# Editing an antibody Fv against a bacterial sorting domain protein

The target is a bacterial secretion system C-terminal sorting domain-containing protein.

Target sequence: MYQNYPNPFNPSTTLRYSIPKESVVKLKIYNLLGKEVASLVNNSQPAGVYKYSFDGSNLSSGIYFIYLQAGDFVQTRKMTLLK

Starting Fv, numbered sequentially along each chain: VH: DVQLQESGPSLVKPSQTLSLTCSVTGDSVSSGDWSWIRKFPGNRLEYMGYVFSEGSTSYNPSLKSRISITRDTSKNQYYLDLNSVTTEDTATYYCANLWRTYWGQGTLVTVSA VL: DIVLTQSPATLSVTPGNSVSLSCRASQSIDSILHWYQQKSHESPRLLIKFATILQSGIPSRFSGSGSGTDFTLSINSVETEDFGMYFCQQLYQSPFTFGGGTKLEIK

A model of the two together, with the target as the first chain:
Amino acid sequence: MYQNYPNPFNPSTTLRYSIPKESVVKLKIYNLLGKEVASLVNNSQPAGVYKYSFDGSNLSSGIYFIYLQAGDFVQTRKMTLLK
Amino acid sequence: DVQLQESGPSLVKPSQTLSLTCSVTGDSVSSGDWSWIRKFPGNRLEYMGYVFSEGSTSYNPSLKSRISITRDTSKNQYYLDLNSVTTEDTATYYCANLWRTYWGQGTLVTVSA
Amino acid sequence: DIVLTQSPATLSVTPGNSVSLSCRASQSIDSILHWYQQKSHESPRLLIKFATILQSGIPSRFSGSGSGTDFTLSINSVETEDFGMYFCQQLYQSPFTFGGGTKLEIK
Repeated sequence: MYQNYPNPFNPSTTLRYSIPKESVVKLKIYNLLGKEVASLVNNSQPAGVYKYSFDGSNLSSGIYFIYLQAGDFVQTRKMTLLK
Repeated sequence: DVQLQESGPSLVKPSQTLSLTCSVTGDSVSSGDWSWIRKFPGNRLEYMGYVFSEGSTSYNPSLKSRISITRDTSKNQYYLDLNSVTTEDTATYYCANLWRTYWGQGTLVTVSA
Repeated sequence: DIVLTQSPATLSVTPGNSVSLSCRASQSIDSILHWYQQKSHESPRLLIKFATILQSGIPSRFSGSGSGTDFTLSINSVETEDFGMYFCQQLYQSPFTFGGGTKLEIK
């Protein structure tokens, strides 16, 4: 998973990841308390590179983390919303 | 107030399966990701793996042939099974939610003939 | 697997002095690193999340810095209650490995 761009963002950013083989993918956004604030992907995806626009208009400024699960692999990134 | 409580035997013989239960109160096992961590006598911490909110798992590759993490959402519990234990598996075992930073009290399991 | 190397292994300090504990990652982990304190017979206590963010309820004498591969936990004016083990953990990618720990001893 790549760093989101722009970062910091207001109110929108692009999330980009690649998966090397077909996997059940979950792409979620969590706040600093570990609470899920968005779910962008929850399905099987073939191998490839993926992009999603994330709109933080309804969220408070602050630190969030991007959670990517692909099969049994998990990766995270930090992103910053500055309104 | 989320609380996690480990339970299970404190003594297991070599070659047996170590089985532990984590009882969760104040949150649902089905609404988050839940992990097992252990601390060896030399104060080394090891991430063992976890179960995802939908029931699939991710394991530390060092344990993947021996470990199973399962859950029972109706009892709000999740479990650790570690097969074919040796004395090197003697440790304090913790259940934890790493993202919400909740930890159980820990339970010492000794593997001894 | 991502290896976290903590140094020093043991650090002895007189209360009132300041210390810094190091955690080095074998590859970039962005800022996805947490610091824990663990006292004897207790569960780990989160101090710092995402390398720099002080956890609610943790005294302000604790602070974290760094990104990428080199991370530091700083304790300004160490108090007697601060002795114990300190661990870093990366949550950048699975498996979510821990550092070997630093033991902080009060002189």

Every structure and outcome here is a computed prediction, not a laboratory measurement.

## The heavy-chain loops and their light-chain neighbours

The heavy-chain F52W/S53R/S56R/T57V variant is predicted to bind more weakly than the incumbent, the best design so far and for now the starting Fv. Trp52 keeps target Tyr67 but trades Gln69 and Val74 for Lys26 and Lys28, while position 57 stays peripheral. Arg53 gains a salt bridge to target Glu36, yet it sits near target Lys28, and Arg56 near Lys26. Repulsion may outweigh the gain.

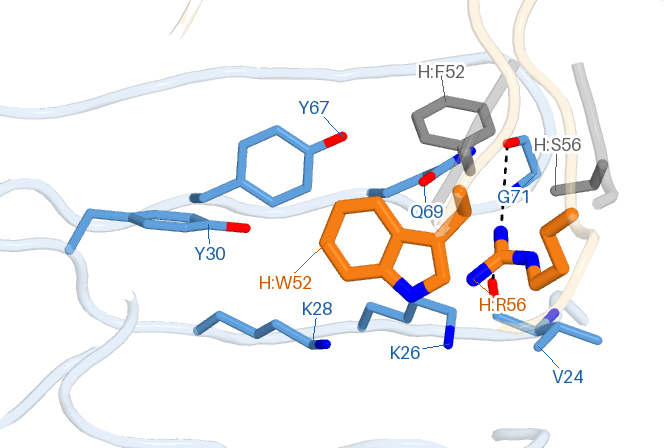
Heavy-chain F52W/S56R near target Lys26, Lys28 and Tyr67, with old side chains gray, new ones orange and target residues blue. Only one of the repeated predictions is pictured each time, with dashes for its possible hydrogen bonds; the description keeps to bonds found in a majority of the models.

For heavy-chain W99D with light-chain S94F, predicted binding is much lower. In the incumbent, Trp99 rests against target Phe65, Tyr67 and Thr76, and Ser94 hydrogen-bonds to the backbone of target Val74. The variant cannot be placed reliably, but a small charged group is plausibly a poor replacement for an indole on an aromatic surface.

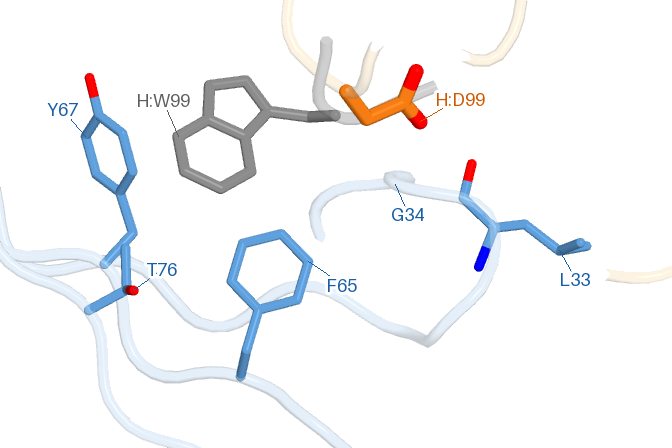
Heavy-chain W99D, overlaid on the incumbent's pose, near target Phe65, Tyr67 and Thr76.

Carrying heavy-chain W99D and light-chain Y92W, the modelled complex appears far less stable than the incumbent. Tyr92 originally lies against target Gln75 and Arg77; where Trp92 would sit is uncertain, since no dependable arrangement emerges. Sharing W99D with the previous variant makes that edit the leading suspect, without clearing its partners.

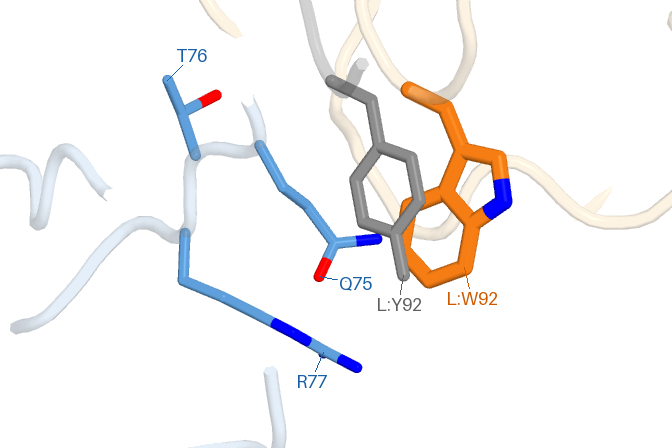
Light-chain Y92W, overlaid on the incumbent's pose, beside target Gln75, Thr76 and Arg77.

If light-chain F50I/L91Y is introduced, the predicted verdict is essentially no change, and the incumbent stays. Ile50 keeps target Leu32 and Phe65 while giving up Lys78, suggesting that this greasy patch needs no ring. Position 91 bonds to target Thr76 through its backbone, which tyrosine supplies just as leucine does.

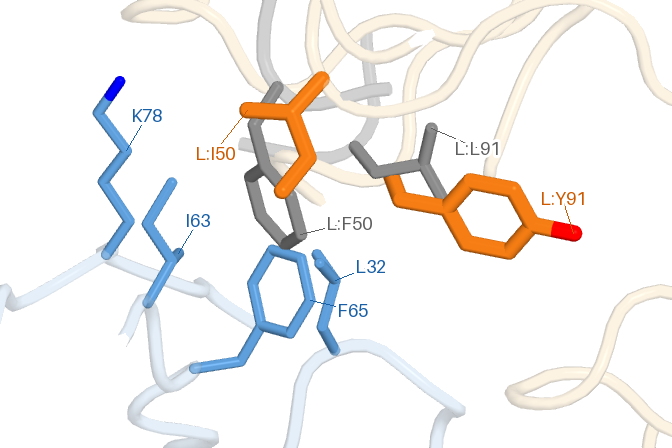
Light-chain F50I/L91Y with target Leu32, Ile63, Phe65 and Lys78.

Given heavy-chain W99V and light-chain S31A/K49I, binding is expected to be greatly diminished, and the new contacts cannot be trusted. Valine is hydrophobic but probably too small to cover Trp99's footprint. Isoleucine also lacks the amine with which Lys49 can bond to the backbone of target Leu32. Ser31 only grazes target Lys78 in the incumbent.

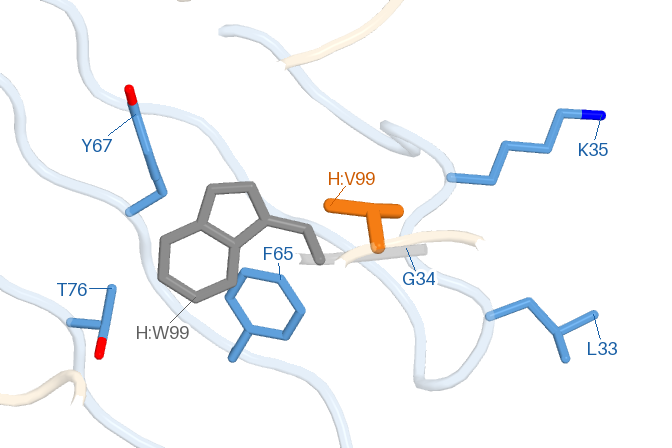
Heavy-chain W99V, overlaid on the incumbent's pose, near target Gly34, Phe65 and Tyr67.

## Around target Lys26 and Val74

Should heavy-chain E54A and light-chain S31Y be adopted, the target is predicted to be held far more weakly. Alanine removes the carboxylate that pairs with target Lys26, and tyrosine adds bulk at a position near target Lys78. Losing the salt bridge is a reasonable explanation, though there is no reliable structure to check it against.

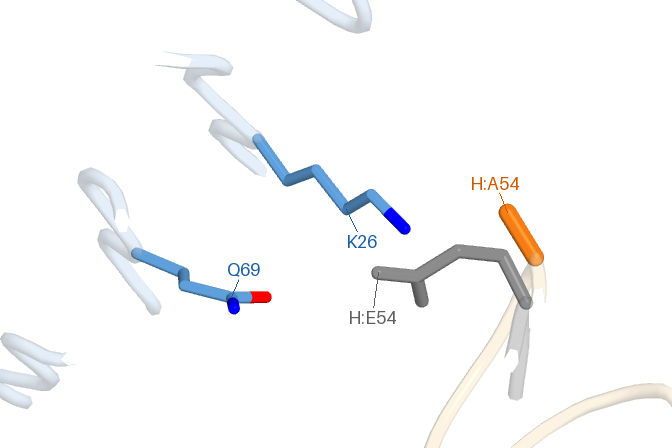
Heavy-chain E54A near target Lys26 and Gln69.

The variant with heavy-chain E54W and light-chain K49W is a weaker predicted binder than the incumbent. Trp54 leans on target Lys26 and Lys28, and Trp49 on target Leu32 and Phe65. However, the salt bridge to Lys26 and the hydrogen bond to Leu32 both vanish. The added packing apparently does not repay those polar interactions.

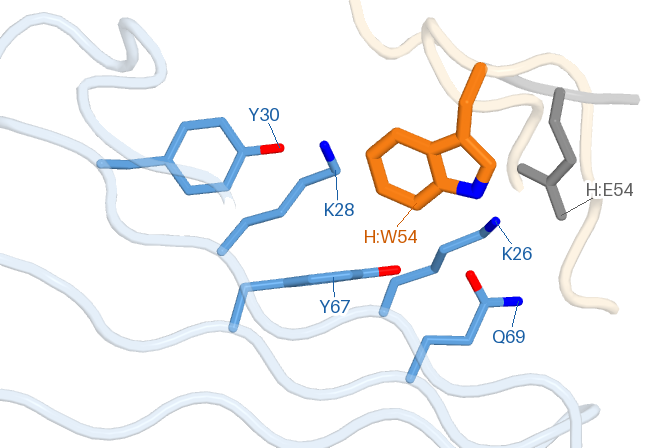
Heavy-chain E54W near target Lys26, Lys28 and Tyr67.

For heavy-chain E54R with light-chain S31A/L91N, computed binding is much lower, with no trustworthy placement on the target. In the incumbent, Ser31 makes little contact and Leu91 bonds through its backbone. Suspicion therefore falls on Arg54, which replaces target Lys26's acidic partner with another positive charge.

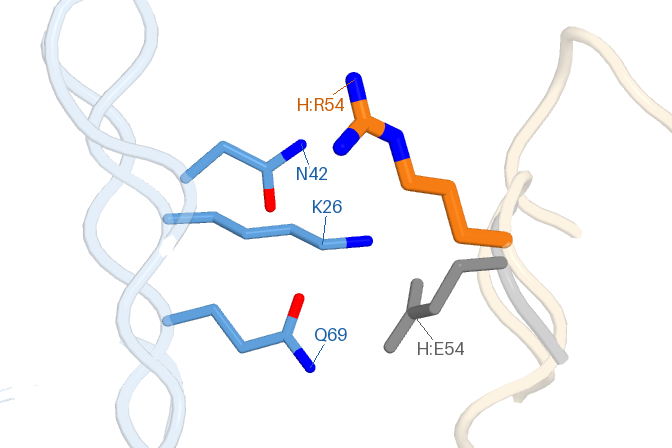
Heavy-chain E54R, overlaid on the incumbent's pose, near target Lys26, Asn42 and Gln69.

With heavy-chain T57I and light-chain F96L, the predicted complex appears far less stable. Position 57 only skims the target before and after. Phe96, however, presses against target Val74, whereas Leu96 makes no lasting contact, so the ring's reach may matter. Heavy-chain Trp99 also shifts from target Tyr67 toward Tyr30 and Gly34.

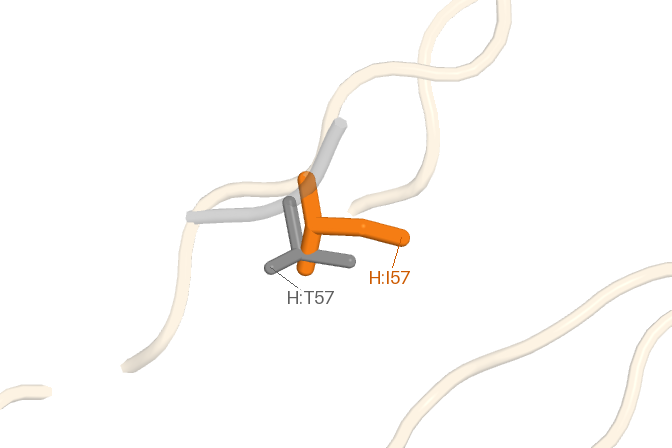
Heavy-chain T57I, with the incumbent overlaid on the new pose and no target residue close enough to draw.

If heavy-chain E54R and light-chain S31T/I53L/L91I are introduced, the prediction is impaired binding. Arg54 lies against target Asn42, and the bridge to Lys26 is gone. On the light chain, Thr31 gains a hydrogen bond to target Lys78, Leu53 keeps target Leu32 but loses Ile63, and Ile91 preserves its backbone bond. The result again fits a preference for an acid at heavy-chain position 54.

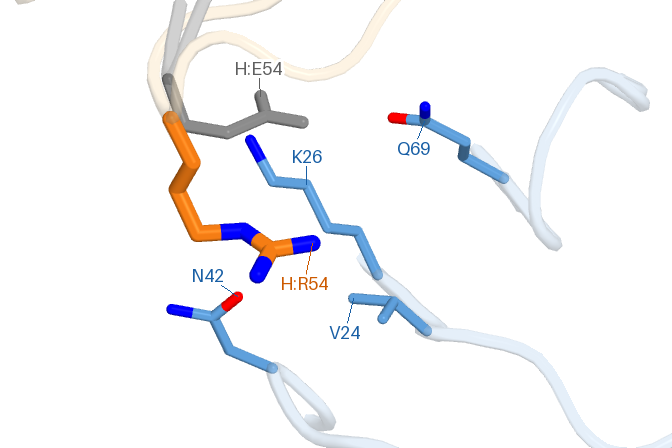
Heavy-chain E54R among target Val24, Lys26, Asn42 and Gln69.

## Along the target from Asp72 to Lys78

Given heavy-chain E54D/S58H and light-chain Y92H, binding is expected to be greatly improved, and this variant becomes the incumbent. The shorter Asp54 retains the salt bridge to target Lys26 and adds a hydrogen bond to Asn42. His58 keeps serine's bond to the backbone of target Asp72 while also reaching Gln69 and Val74. His92 gives up packing against target Arg77 but bonds more extensively with Thr76. Each edit preserves a polar contact and builds on it, although none can be credited alone.

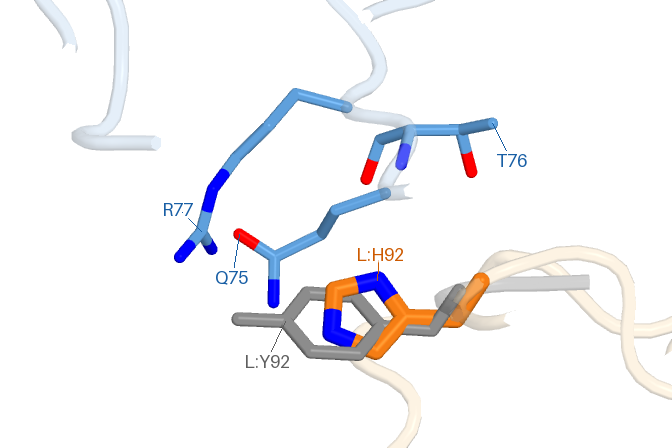
Light-chain Y92H beside target Gln75, Thr76 and Arg77.

Should heavy-chain W99F and light-chain S31Y/Q93R be added, the modelled hold on the target is far weaker. Phe99 still touches target Gly34 and Phe65, but loses Tyr30 and the hydrogen bond to Gly34, as might be expected without an indole NH. Tyr31 and Arg93 replace hydrogen bonds to target Lys78 and Gln75, respectively, with simple packing. Any of these losses could contribute.

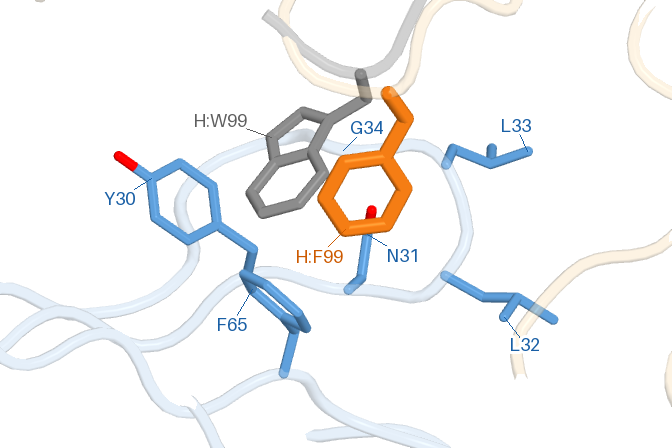
Heavy-chain W99F near target Tyr30, Gly34 and Phe65.

The light-chain I32V/F96L variant is predicted to be a much weaker binder than the incumbent. Ile32 spans target Phe65, Thr76 and Arg77, whereas the shorter valine reaches only Thr76. Leu96 again loses target Val74. Both edits look conservative, yet both withdraw hydrophobic surface from the same target strand.

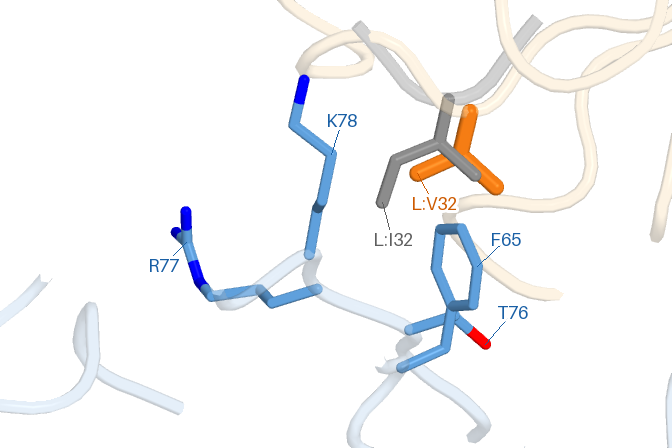
Light-chain I32V near target Phe65, Thr76 and Arg77.

## The hydrophobic patch and its rim

For heavy-chain F52N with light-chain F50I, predicted binding is higher, and both edits join the incumbent. Asn52 hardly meets the target, where Phe52 lay against Lys26, Lys28 and Tyr67. Ile50 keeps target Leu32 and Phe65 but drops Ile63 and Lys78. These losses do not explain the gain. Adjustment elsewhere might, as heavy-chain Trp99 picks up target Thr76 and heavy-chain Arg100 bonds to the backbone of target Gly34.

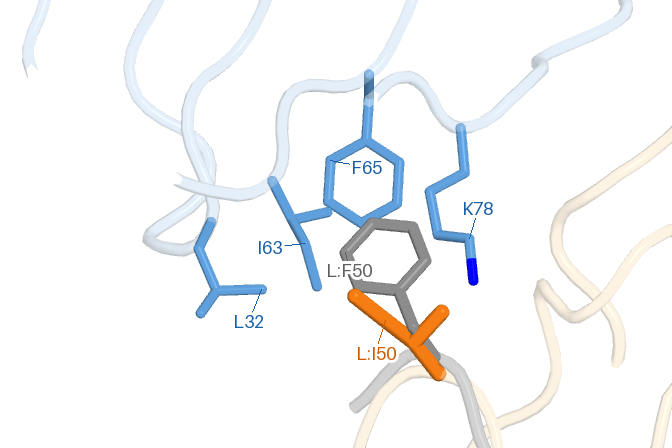
Light-chain F50I facing target Leu32, Ile63, Phe65 and Lys78.

Carrying heavy-chain N52W and light-chain D30W/I50L, the computed complex appears far less stable. Trp52 gains target Tyr30 and Tyr67, but Trp30 exchanges a hydrogen bond to the backbone of target Lys78 for contact with Arg77, and Leu50 loses target Leu32. Heavy-chain Arg100 also loses its bond to target Gly34. Large rings again seem poor compensation for hydrogen bonds.

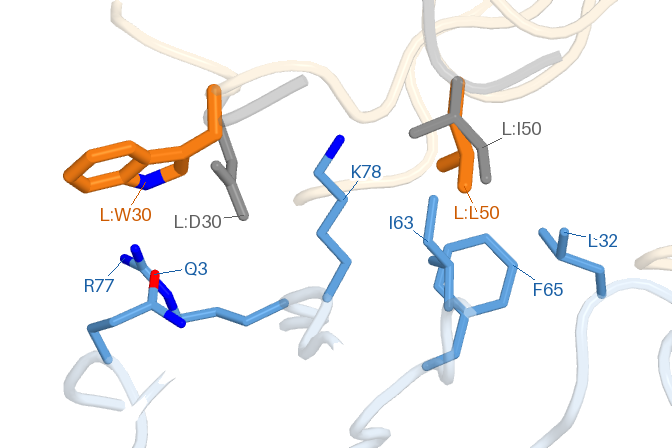
Light-chain D30W/I50L near target Leu32, Phe65, Arg77 and Lys78.

If heavy-chain D33F and light-chain I32V are introduced, the predicted verdict is impairment. Phe33 settles against target Tyr30 and Tyr67 but sacrifices aspartate's hydrogen bond to Tyr30. Val32 merely brushes the target, where isoleucine meets Thr76 and Arg77. Either loss could matter, and valine's short reach repeats what was seen before.

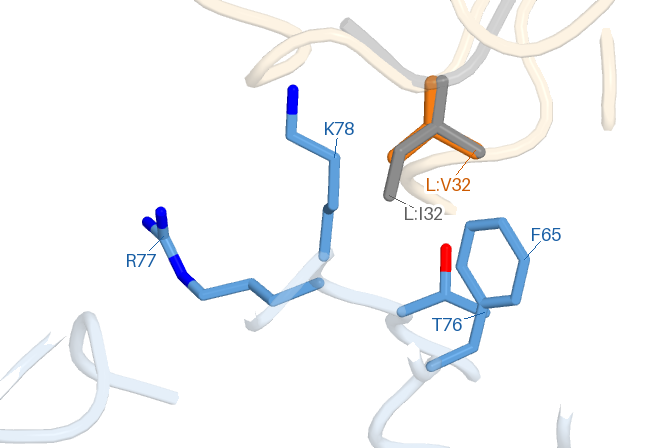
Light-chain I32V with target Phe65, Thr76, Arg77 and Lys78.

Given heavy-chain S53E and light-chain F96K, expected binding is sharply diminished. Glu53 turns a faint contact with target Lys28 into a salt bridge, but also approaches the like-charged Glu36. This mirrors the earlier arginine: either charge here finds both a partner and a repelling neighbour. Lys96, like leucine, loses target Val74, a likely contributor to the drop.

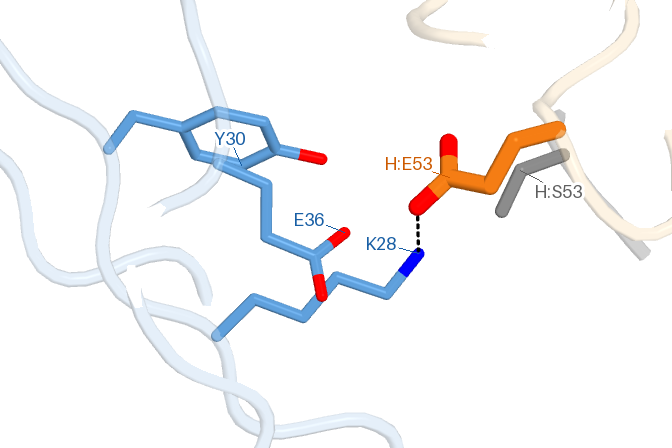
Heavy-chain S53E near target Lys28, Tyr30 and Glu36.

Should heavy-chain R100K and light-chain I32M/I53N/S94A be adopted, the target is predicted to be held more tightly, making this the incumbent. Long, flexible Met32 keeps target Thr76 and Arg77 and adds Phe65 and Lys78. Lys100 still touches target Gly34, shedding arginine's hydrogen bond but also its closeness to the positive Lys35. Asn53 stays against target Leu32, and Ala94 retains the backbone pairing with target Val74. Broader packing and less repulsion may both help.

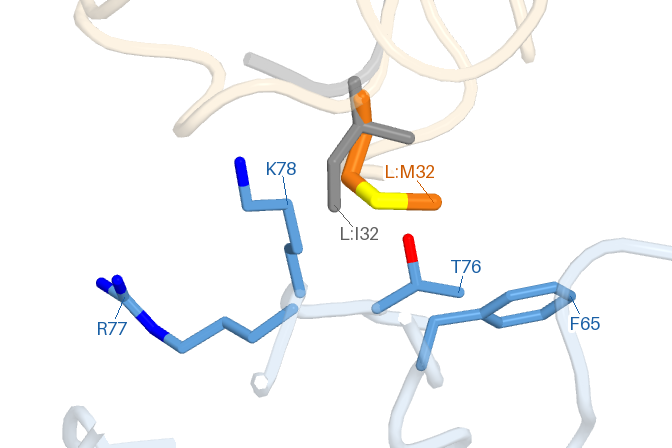
Light-chain I32M against target Phe65, Thr76, Arg77 and Lys78.

## The interface as a whole

This last variant is the overall best, with a confidently modelled interface and far better predicted binding than the start. It carries heavy-chain F52N/E54D/S58H/R100K and light-chain I32M/F50I/I53N/Y92H/S94A.

Final sequence: VH: DVQLQESGPSLVKPSQTLSLTCSVTGDSVSSGDWSWIRKFPGNRLEYMGYVNSDGSTHYNPSLKSRISITRDTSKNQYYLDLNSVTTEDTATYYCANLWKTYWGQGTLVTVSA VL: DIVLTQSPATLSVTPGNSVSLSCRASQSIDSMLHWYQQKSHESPRLLIKIATNLQSGIPSRFSGSGSGTDFTLSINSVETEDFGMYFCQQLHQAPFTFGGGTKLEIK

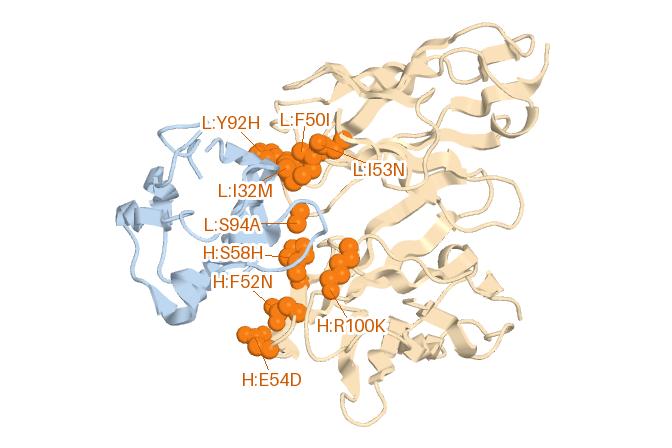
The final complex, with the target pale blue, the binder pale orange and side chains that differ from the start as orange spheres.

The predictions favor tryptophan at heavy-chain 99, covering target Tyr30, Phe65 and Tyr67, and phenylalanine at light-chain 96, reaching target Val74. They also favor an acid at heavy-chain 54 for target Lys26, and a long hydrophobic side chain at light-chain 32. Light-chain 91, 92 and 94 hold target Val74 and Thr76 through backbone hydrogen bonds. Histidines at heavy-chain 58 and light-chain 92 combine packing with polar contact, while isoleucine suffices at light-chain 50 beside target Leu32.

The predictions disfavor shrinking the hydrophobic anchors, placing positive charges beside target Lys26 and Lys28, and trading hydrogen bonds or salt bridges for aromatic bulk. Because every variant combines edits, these preferences are inferences, firmest where the pattern recurs: at heavy-chain 54 and 99 and light-chain 96.